Designing a nanobody against a transposase IS30-like HTH domain-containing protein

The target was a transposase IS30-like HTH domain-containing protein from a marine sediment metagenome.

Target sequence: MCHKEKNFLEMKVIIKSEIDEENVNEYINRYLKSRYLKKEDLKRREHTKQKEDLIQQLKKRSNLSKRKIAILIGVNRETVRKASKEPSP

Starting nanobody, numbered sequentially along the chain: QVQLQESGGGSVQPGGSLTLSCAASGYDPFPDYTGWFRQAPGKENEGVAAIRRRDGSTTYADSVKGRFTISRDNAKDTVYLRMNSLKPEDTAIYYCASFVVFRSGRILVAYWGQGTQVTVSS

Here is the predicted structure of the unmutated complex.
């Protein structure tokens, strides 16, 4: 028997990004699934752009520290620091 | 990066109909839903209708069920909201949004449109 979806439209809409420790793993899993990736794929060179984008999204949309992001993604803290500075063309 | 552009807003008399369009440009596979939210003067933003990208399933707020229909044209990357039997209380700015829903039911909006005004008055 299929589970019933909640009517999420009756819930309060969150205008600001609020990723926290309770939902961050779900966010990461959804991000990776949408790109047909697994977490281990982020270690491959061909996925460096996806890894950097995920780090940027976590910095932009969450209240997590750079240290926590580094642990979650499996990179050093300097990599997390750098992800917010895209080269200008 | 995705931009959402609403169109089709306007003024109608009670009982009238309007169809809103939300055209997407750009691509981001992350959001799983496209839908409509509205904000009337002095009120909080509320959800109206949503359609899931993956399977096309639809969800409606109770206040619009039976009157509003959300649909999607995948070839045009456009989502529509057909609004029938409009009431004065449907008057609001309608925003298209692209978003994800967490298991808790919390909504995280990835992209907002700029909004289109719908006014229902005699």
């Amino acid at each position: 028997m299929c589970h019933k979806e909640k009517n999420f439209l009756e819930m309060k809409v969150i205008i600001k990004s609020e990723i926290d420790e309770e939902n961050v793993n779900e966010y990461i899993n959804r991000y990776l699934k949408s790109r047909y990736l697994k977490k281990e794929d982020l270690k491959r060179r061909e996925h460096t752009k996806q890894k950097e984008d995920l780090i940027q999204q976590l910095k932009k949309r969450s209240n997590l520290s750079k240290r926590k992001i580094a642990i979650l993604i499996g990179v050093n803290r300097e990599t997390v620091r750098k992800a917010s500075k895209e080269p200008s063309p | 990066q995705v931009q959402l552009q609403e169109s089709g807003g306007g003024s109608v008399q009670p009982g009238g109909s309007l169809t809103l369009s939300c055209a997407a440009s750009g691509y981001d596979p992350f959001p799983d839903y496209t839908g409509w939210f509205r904000q009337a003067p002095g009120k909080e933003n509320e959800g109206v209708a949503a359609i899931r990208r993956r399977d096309g399933s639809t969800t409606y707020a109770d206040s619009v069920k039976g009157r509003f229909t959300i649909s999607r044209d995948n070839a045009k990357d456009t989502v529509y909201l057909r609004m029938n039997s409009l009431k004065p209380e449907d008057t609001a700015i309608y925003y298209c949004a692209s978003f994800v829903v967490f298991r808790s039911g919390r909504i995280l909006v990835a992209y907002w449109g700029q909004g289109t005004q719908v006014t229902v008055s005699s």

All structures and binding effects described here came from computational prediction, not from laboratory measurement.

The first mutant, L108N with A110H in CDR3, gave a large predicted loss against the starting design. Leu108 had rested against the target's Ser17, Ile19, Tyr27 and Arg61, while Ala110 only grazed Arg61. The mutant could not be placed reliably. A polar asparagine may suit that partly hydrophobic patch poorly, though the histidine could also have been responsible.

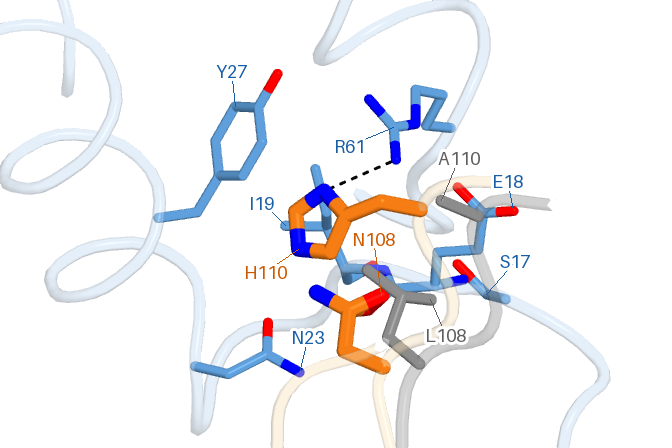
L108N and A110H near target Ile19, Tyr27 and Arg61, with old side chains in gray, new ones in orange and target residues in blue. In every panel, a dashed line is a polar contact in that particular model; a bond that most other predictions lack is treated as absent in the text.

P29Q with F30R, in CDR1, was predicted to impair binding. Pro29 had touched target Ser34 and Arg35, and Phe30 had lain against target Tyr27, Arg30 and Tyr31. No dependable binding mode emerged, perhaps because the new arginine faced an already basic surface.

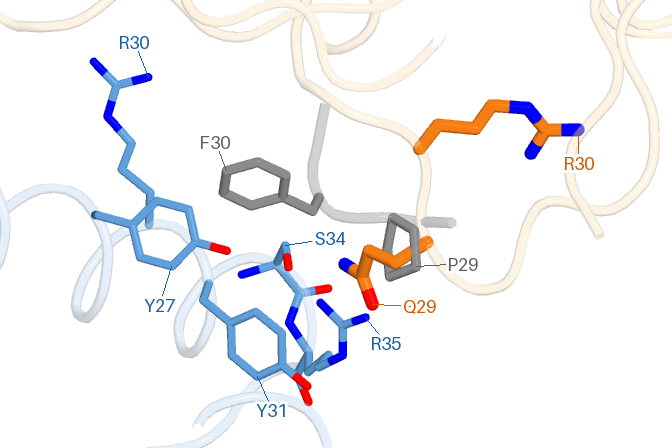
P29Q and F30R overlaid on the earlier design's pose, beside target Tyr27, Arg30, Tyr31 and Arg35.

The CDR3 pair F102Y and R103P was predicted to be strongly deleterious. Phe102 had contacted target Asn23, Glu26 and Tyr27, and the backbone of Arg103 had hydrogen-bonded to Glu26. The mutant's placement was uncertain. Proline restricts the backbone and lacks an amide hydrogen, but its effect could not be separated from the tyrosine's.

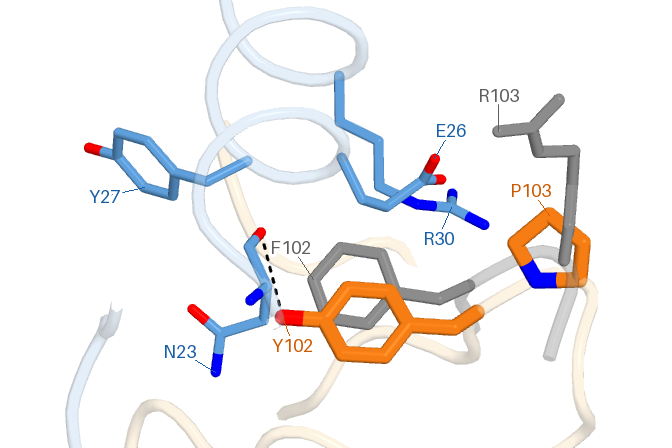
F102Y and R103P with target Asn23, Glu26 and Tyr27.

D28V in CDR1 with I107L in CDR3 was predicted to be neutral and was not kept. Val28 gave up a salt bridge to target Arg35. Leu107 retained the contact with target Phe8 and added backbone hydrogen bonds to target Ile14 and Lys16, so gains and losses may have cancelled.

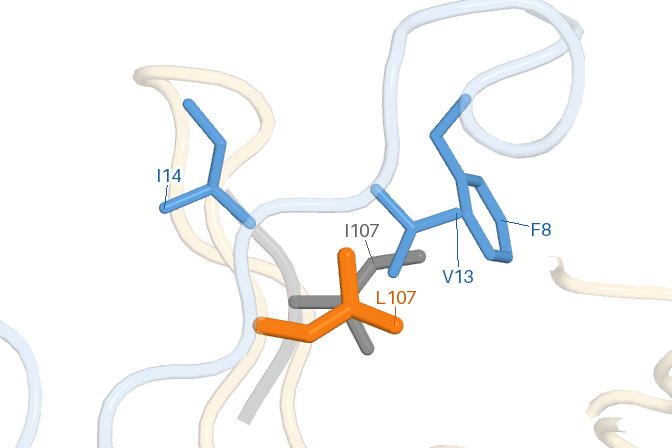
I107L beside target Phe8, Val13 and Ile14.

Combining F102Y with L108I in CDR3 produced a large predicted loss. Both original side chains had leaned on target Tyr27, and the mutant had no trustworthy pose. The recurrence of F102Y suggested that its extra hydroxyl was poorly accommodated.

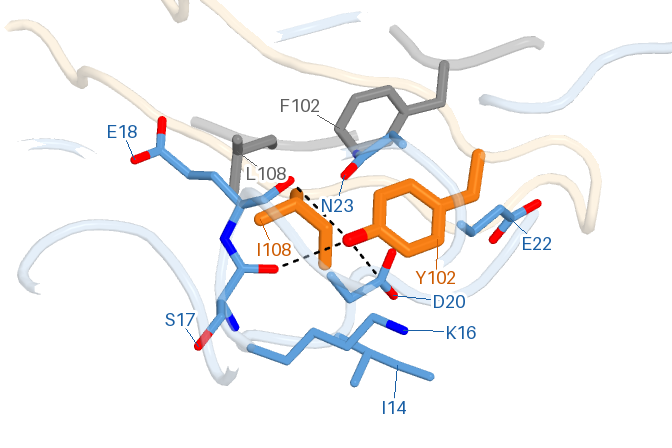
F102Y and L108I with target Ser17, Glu18 and Asn23.

The mutant carrying Y33G in CDR1 and V100L in CDR3 was predicted to bind more weakly. Tyr33 had been one of several nanobody side chains around target Phe8, and Val100 had touched target Arg30. The new complex was too uncertain to read contacts from. Glycine may have left Phe8 less covered or loosened CDR1, but the larger leucine could also have contributed.

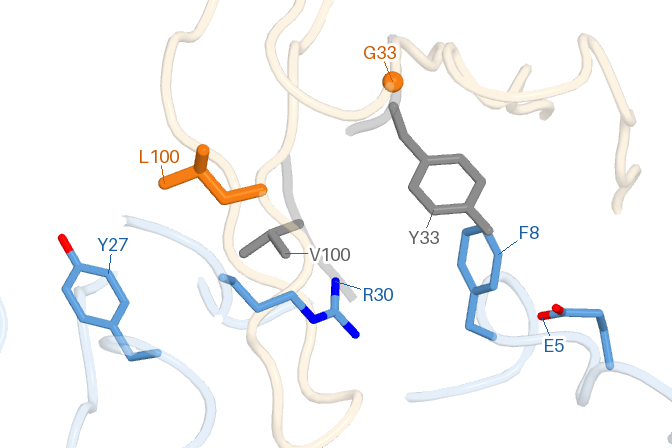
Y33G and V100L superimposed on the earlier design's pose, near target Phe8, Tyr27 and Arg30.

P29G in CDR1 with L108I left predicted binding about the same, and the starting design remained the incumbent. Gly29 only brushed target Ser34. Ile108 contacted target Ser17, Glu18 and Ile19 but no longer Tyr27 or Arg61. That isoleucine was tolerated here pointed toward F102Y as the cause of the loss when those two were paired.

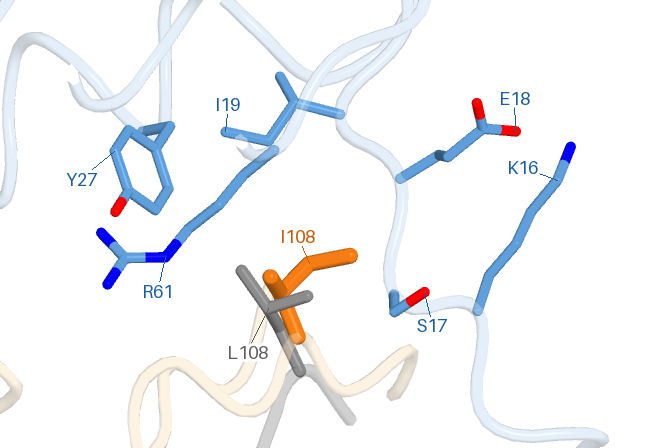
L108I among target Ser17, Glu18, Ile19, Tyr27 and Arg61.

R106K with L108F, both in CDR3, brought a large predicted gain, and this mutant became the incumbent. Arg106 had touched target Ile14, hydrogen-bonded to the backbone of Glu18 and formed a salt bridge with Asp20. Lys106 lay against target Ile14 and Lys16, despite the latter's like charge, and paired with target Glu22. Phe108 kept the leucine's contacts with target Ile19, Tyr27 and Arg61 and traded Ser17 for Glu18. Elsewhere, the nanobody's Phe102 reached target Lys16 and Ile19, and framework Lys65 gained a salt bridge to target Glu10, although two backbone hydrogen bonds were lost. The larger ring may have filled its patch better, but neither substitution could be credited alone.

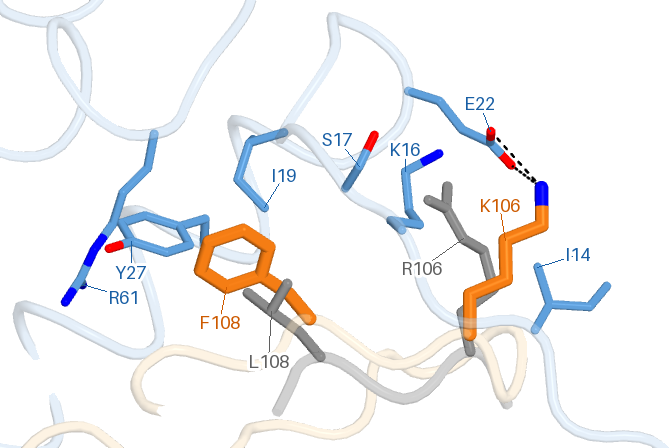
R106K and L108F with target Ile14, Lys16, Ile19, Glu22, Tyr27 and Arg61.

For V100I with K106H in CDR3, the predicted effect was positive, and both substitutions were carried forward. Val100 had made no consistent contact in the incumbent, whereas Ile100 just reached target Tyr27 and Arg30. His106 still rested on target Ile14 and Lys16 but gave up the salt bridge to Glu22. A mostly uncharged histidine may have eased repulsion from target Lys16, and the isoleucine may have added a little packing.

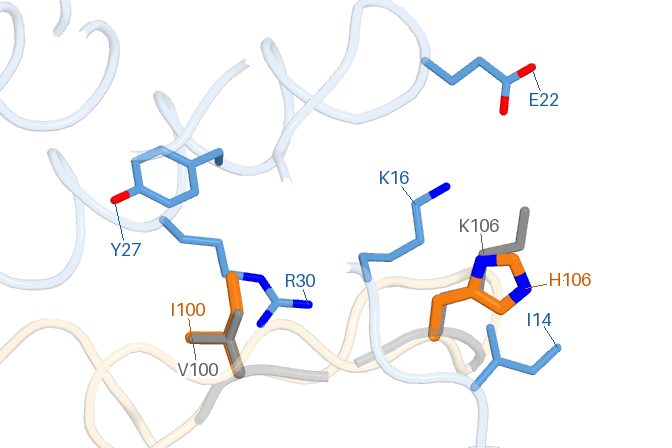
V100I and K106H near target Ile14, Lys16, Glu22, Tyr27 and Arg30.

T59D in CDR2 with V101L in CDR3 was predicted to be deleterious. Thr59 had touched target Phe8 and Leu9 and hydrogen-bonded to the backbone of target Lys6. Asp59 contacted target Asn7, Phe8 and Leu9 and bonded to the backbone of the last two. Leu101 kept the valine's contact with target Phe8 and its backbone hydrogen bond to target Arg30. With so much preserved, the contacts did not explain the loss.

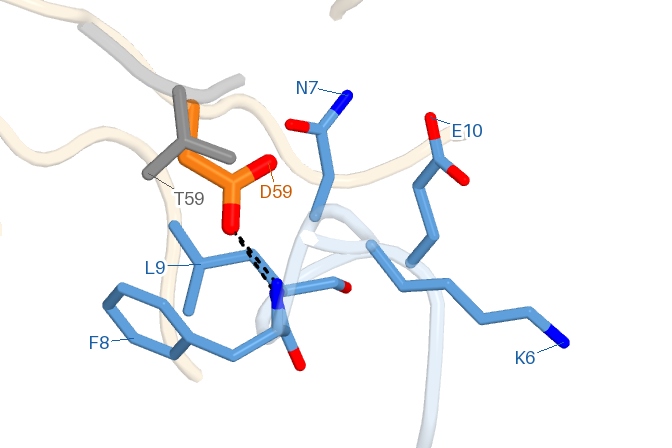
T59D alongside target Lys6, Asn7, Phe8 and Leu9.

Y33K in CDR1 with the CDR3 reversion F108L made no clear difference to predicted binding, so the incumbent stayed. Lys33 touched target Phe8 as the tyrosine had, presumably through its aliphatic stem. Leu108 held target Ile19, Tyr27 and Arg61 and dropped only Glu18. This suggested that an aromatic ring at position 108 was not essential in this background.

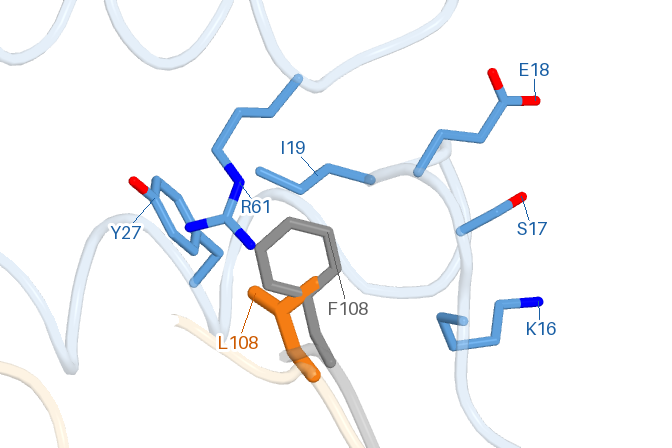
F108L with target Glu18, Ile19, Tyr27 and Arg61.

With D32S in CDR1 and R103S in CDR3, the nanobody was predicted to bind far more weakly. Asp32 had formed a salt bridge with target Arg30, and Arg103 another with target Glu26. Ser32 hardly reached Arg30, while Ser103 still hydrogen-bonded to Glu26 but offered no charge. The nanobody also shifted on the target, losing contacts at Pro29, Phe37 and Thr59. Removing two complementary charge pairs at once was a plausible cause.

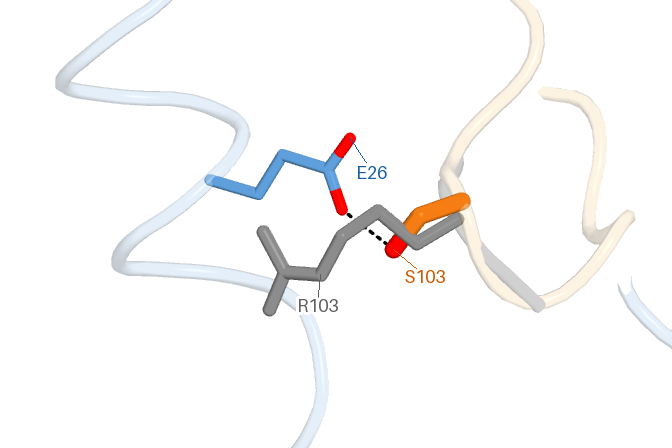
R103S next to target Glu26.

R103Y with I107N in CDR3 had a strongly negative predicted effect. Tyr103 kept the packing and backbone hydrogen bond with target Glu26, but not the salt bridge. Ile107 had by then paired its backbone with target Ile14 and Lys16 and leaned on target Phe8 and Ile15, and Asn107 preserved all of this except the Phe8 contact. The bridge from the nanobody's Lys65 to target Glu10 also disappeared. The missing charge, a polar amide in a hydrophobic spot, or both may have been responsible.

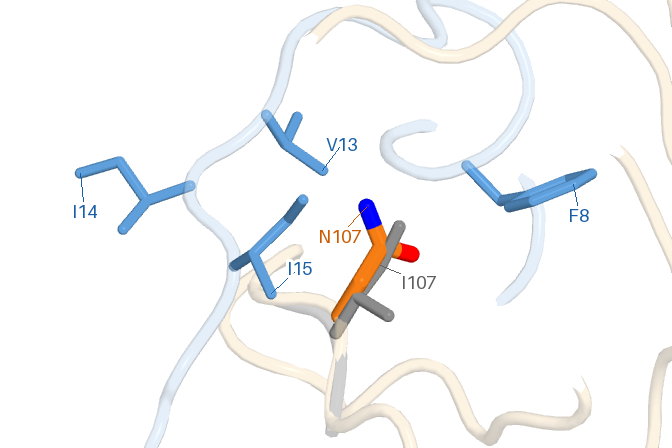
I107N near target Phe8, Val13, Ile14 and Ile15.

Pairing Y33K with T59N in CDR2 was predicted to be neutral, and neither was adopted. Lys33 again stood in for tyrosine against target Phe8. Asn59 kept the threonine's contacts with target Phe8 and Leu9 and hydrogen-bonded to target Asn7 instead of Lys6. Since asparagine resembles aspartate in shape, the earlier loss with T59D may have come from its charge or from the accompanying V101L.

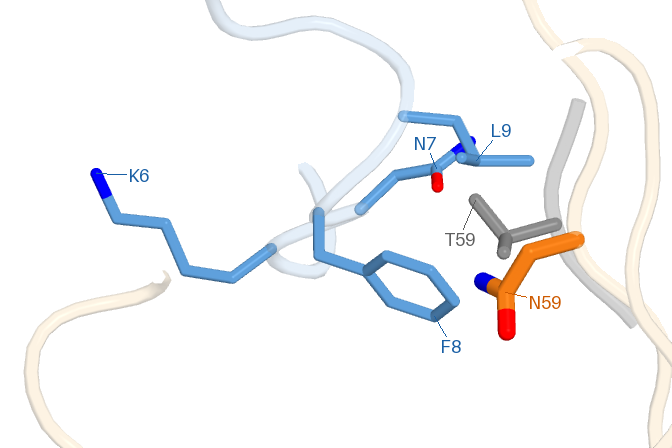
T59N beside target Lys6, Asn7, Phe8 and Leu9.

F30L in CDR1 with A110Q in CDR3 was predicted to improve binding, giving a new incumbent. Leu30 covered target Tyr27, Arg30 and Tyr31 as the phenylalanine had. Where Ala110 had scarcely met target Arg61, Gln110 lay against it, bonded to it through the backbone and added a hydrogen bond to target Tyr27. The nanobody's Ile100 also settled onto target Tyr27 and Arg30, and Phe108 reached target Lys16. The new bonds made the longer, polar glutamine the likelier contributor, though it was not tested alone.

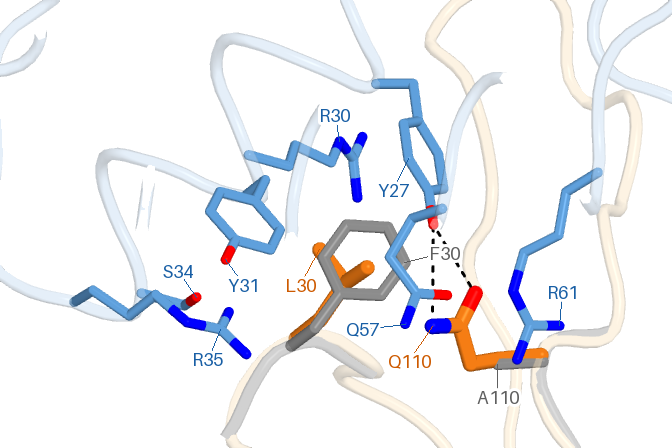
F30L and A110Q with target Tyr27, Arg30, Tyr31 and Arg61.

F102I with R103K in CDR3 led to a large predicted loss. Phe102 had spanned target Ile19, Asn23, Glu26 and Tyr27, of which Ile102 retained only Asn23. Lys103, despite keeping the positive charge, made no lasting contact where Arg103 had held target Glu26. These chemically conservative substitutions suggested that side-chain shape mattered in this part of the loop, although their effects could not be separated.

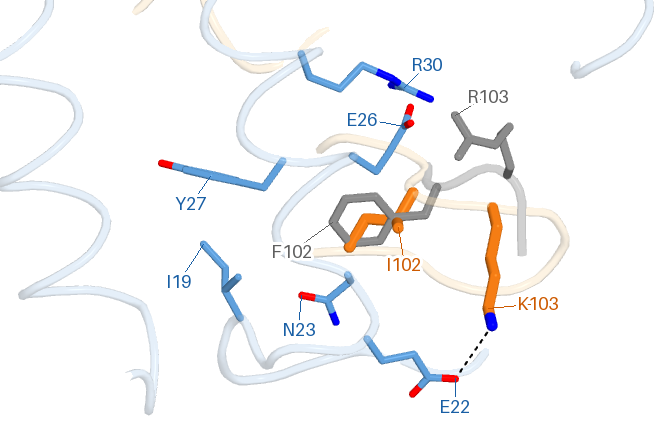
F102I and R103K near target Ile19, Asn23, Glu26 and Tyr27.

The best design overall carried F30L, V100I, R106H, L108F and A110Q, and was predicted to bind much more tightly than the starting nanobody, with a confidently modelled interface.

Final sequence: QVQLQESGGGSVQPGGSLTLSCAASGYDPLPDYTGWFRQAPGKENEGVAAIRRRDGSTTYADSVKGRFTISRDNAKDTVYLRMNSLKPEDTAIYYCASFIVFRSGHIFVQYWGQGTQVTVSS

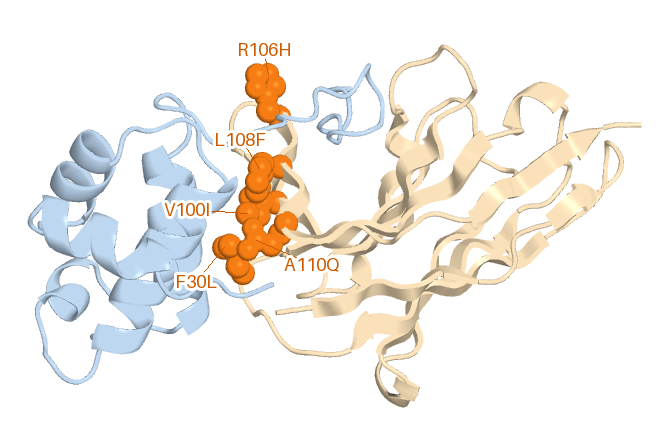
The whole final complex, with the target in pale blue, the nanobody in pale orange and the side chains that differ from the start as orange spheres.

Against this target, the predictions favored a binder that covered two largely hydrophobic areas, mostly with CDR3. Target Phe8 was surrounded by the nanobody's Tyr33, Ala50, Thr59, Phe99, Val101 and Ile107, with the backbone of Ile107 also paired to target Ile14 and Lys16. Target Tyr27 and its neighbours were covered by leucine or phenylalanine at binder position 30, isoleucine at 100, phenylalanine at 102 and a sizeable hydrophobic residue at 108. Around these areas, the favored polar residues were Arg103 against target Glu26, His106 beside target Lys16, and Gln110 bonding to target Tyr27 and Arg61.

The predictions also favored leaving Phe102 and Arg103 alone, since every mutant that changed either showed a large predicted loss. Other choices to avoid were asparagine at binder position 107 or 108, arginine at 30, serine at 32, glycine at 33 and aspartate at 59. Because substitutions always came in pairs, each of these single-position preferences remained an inference.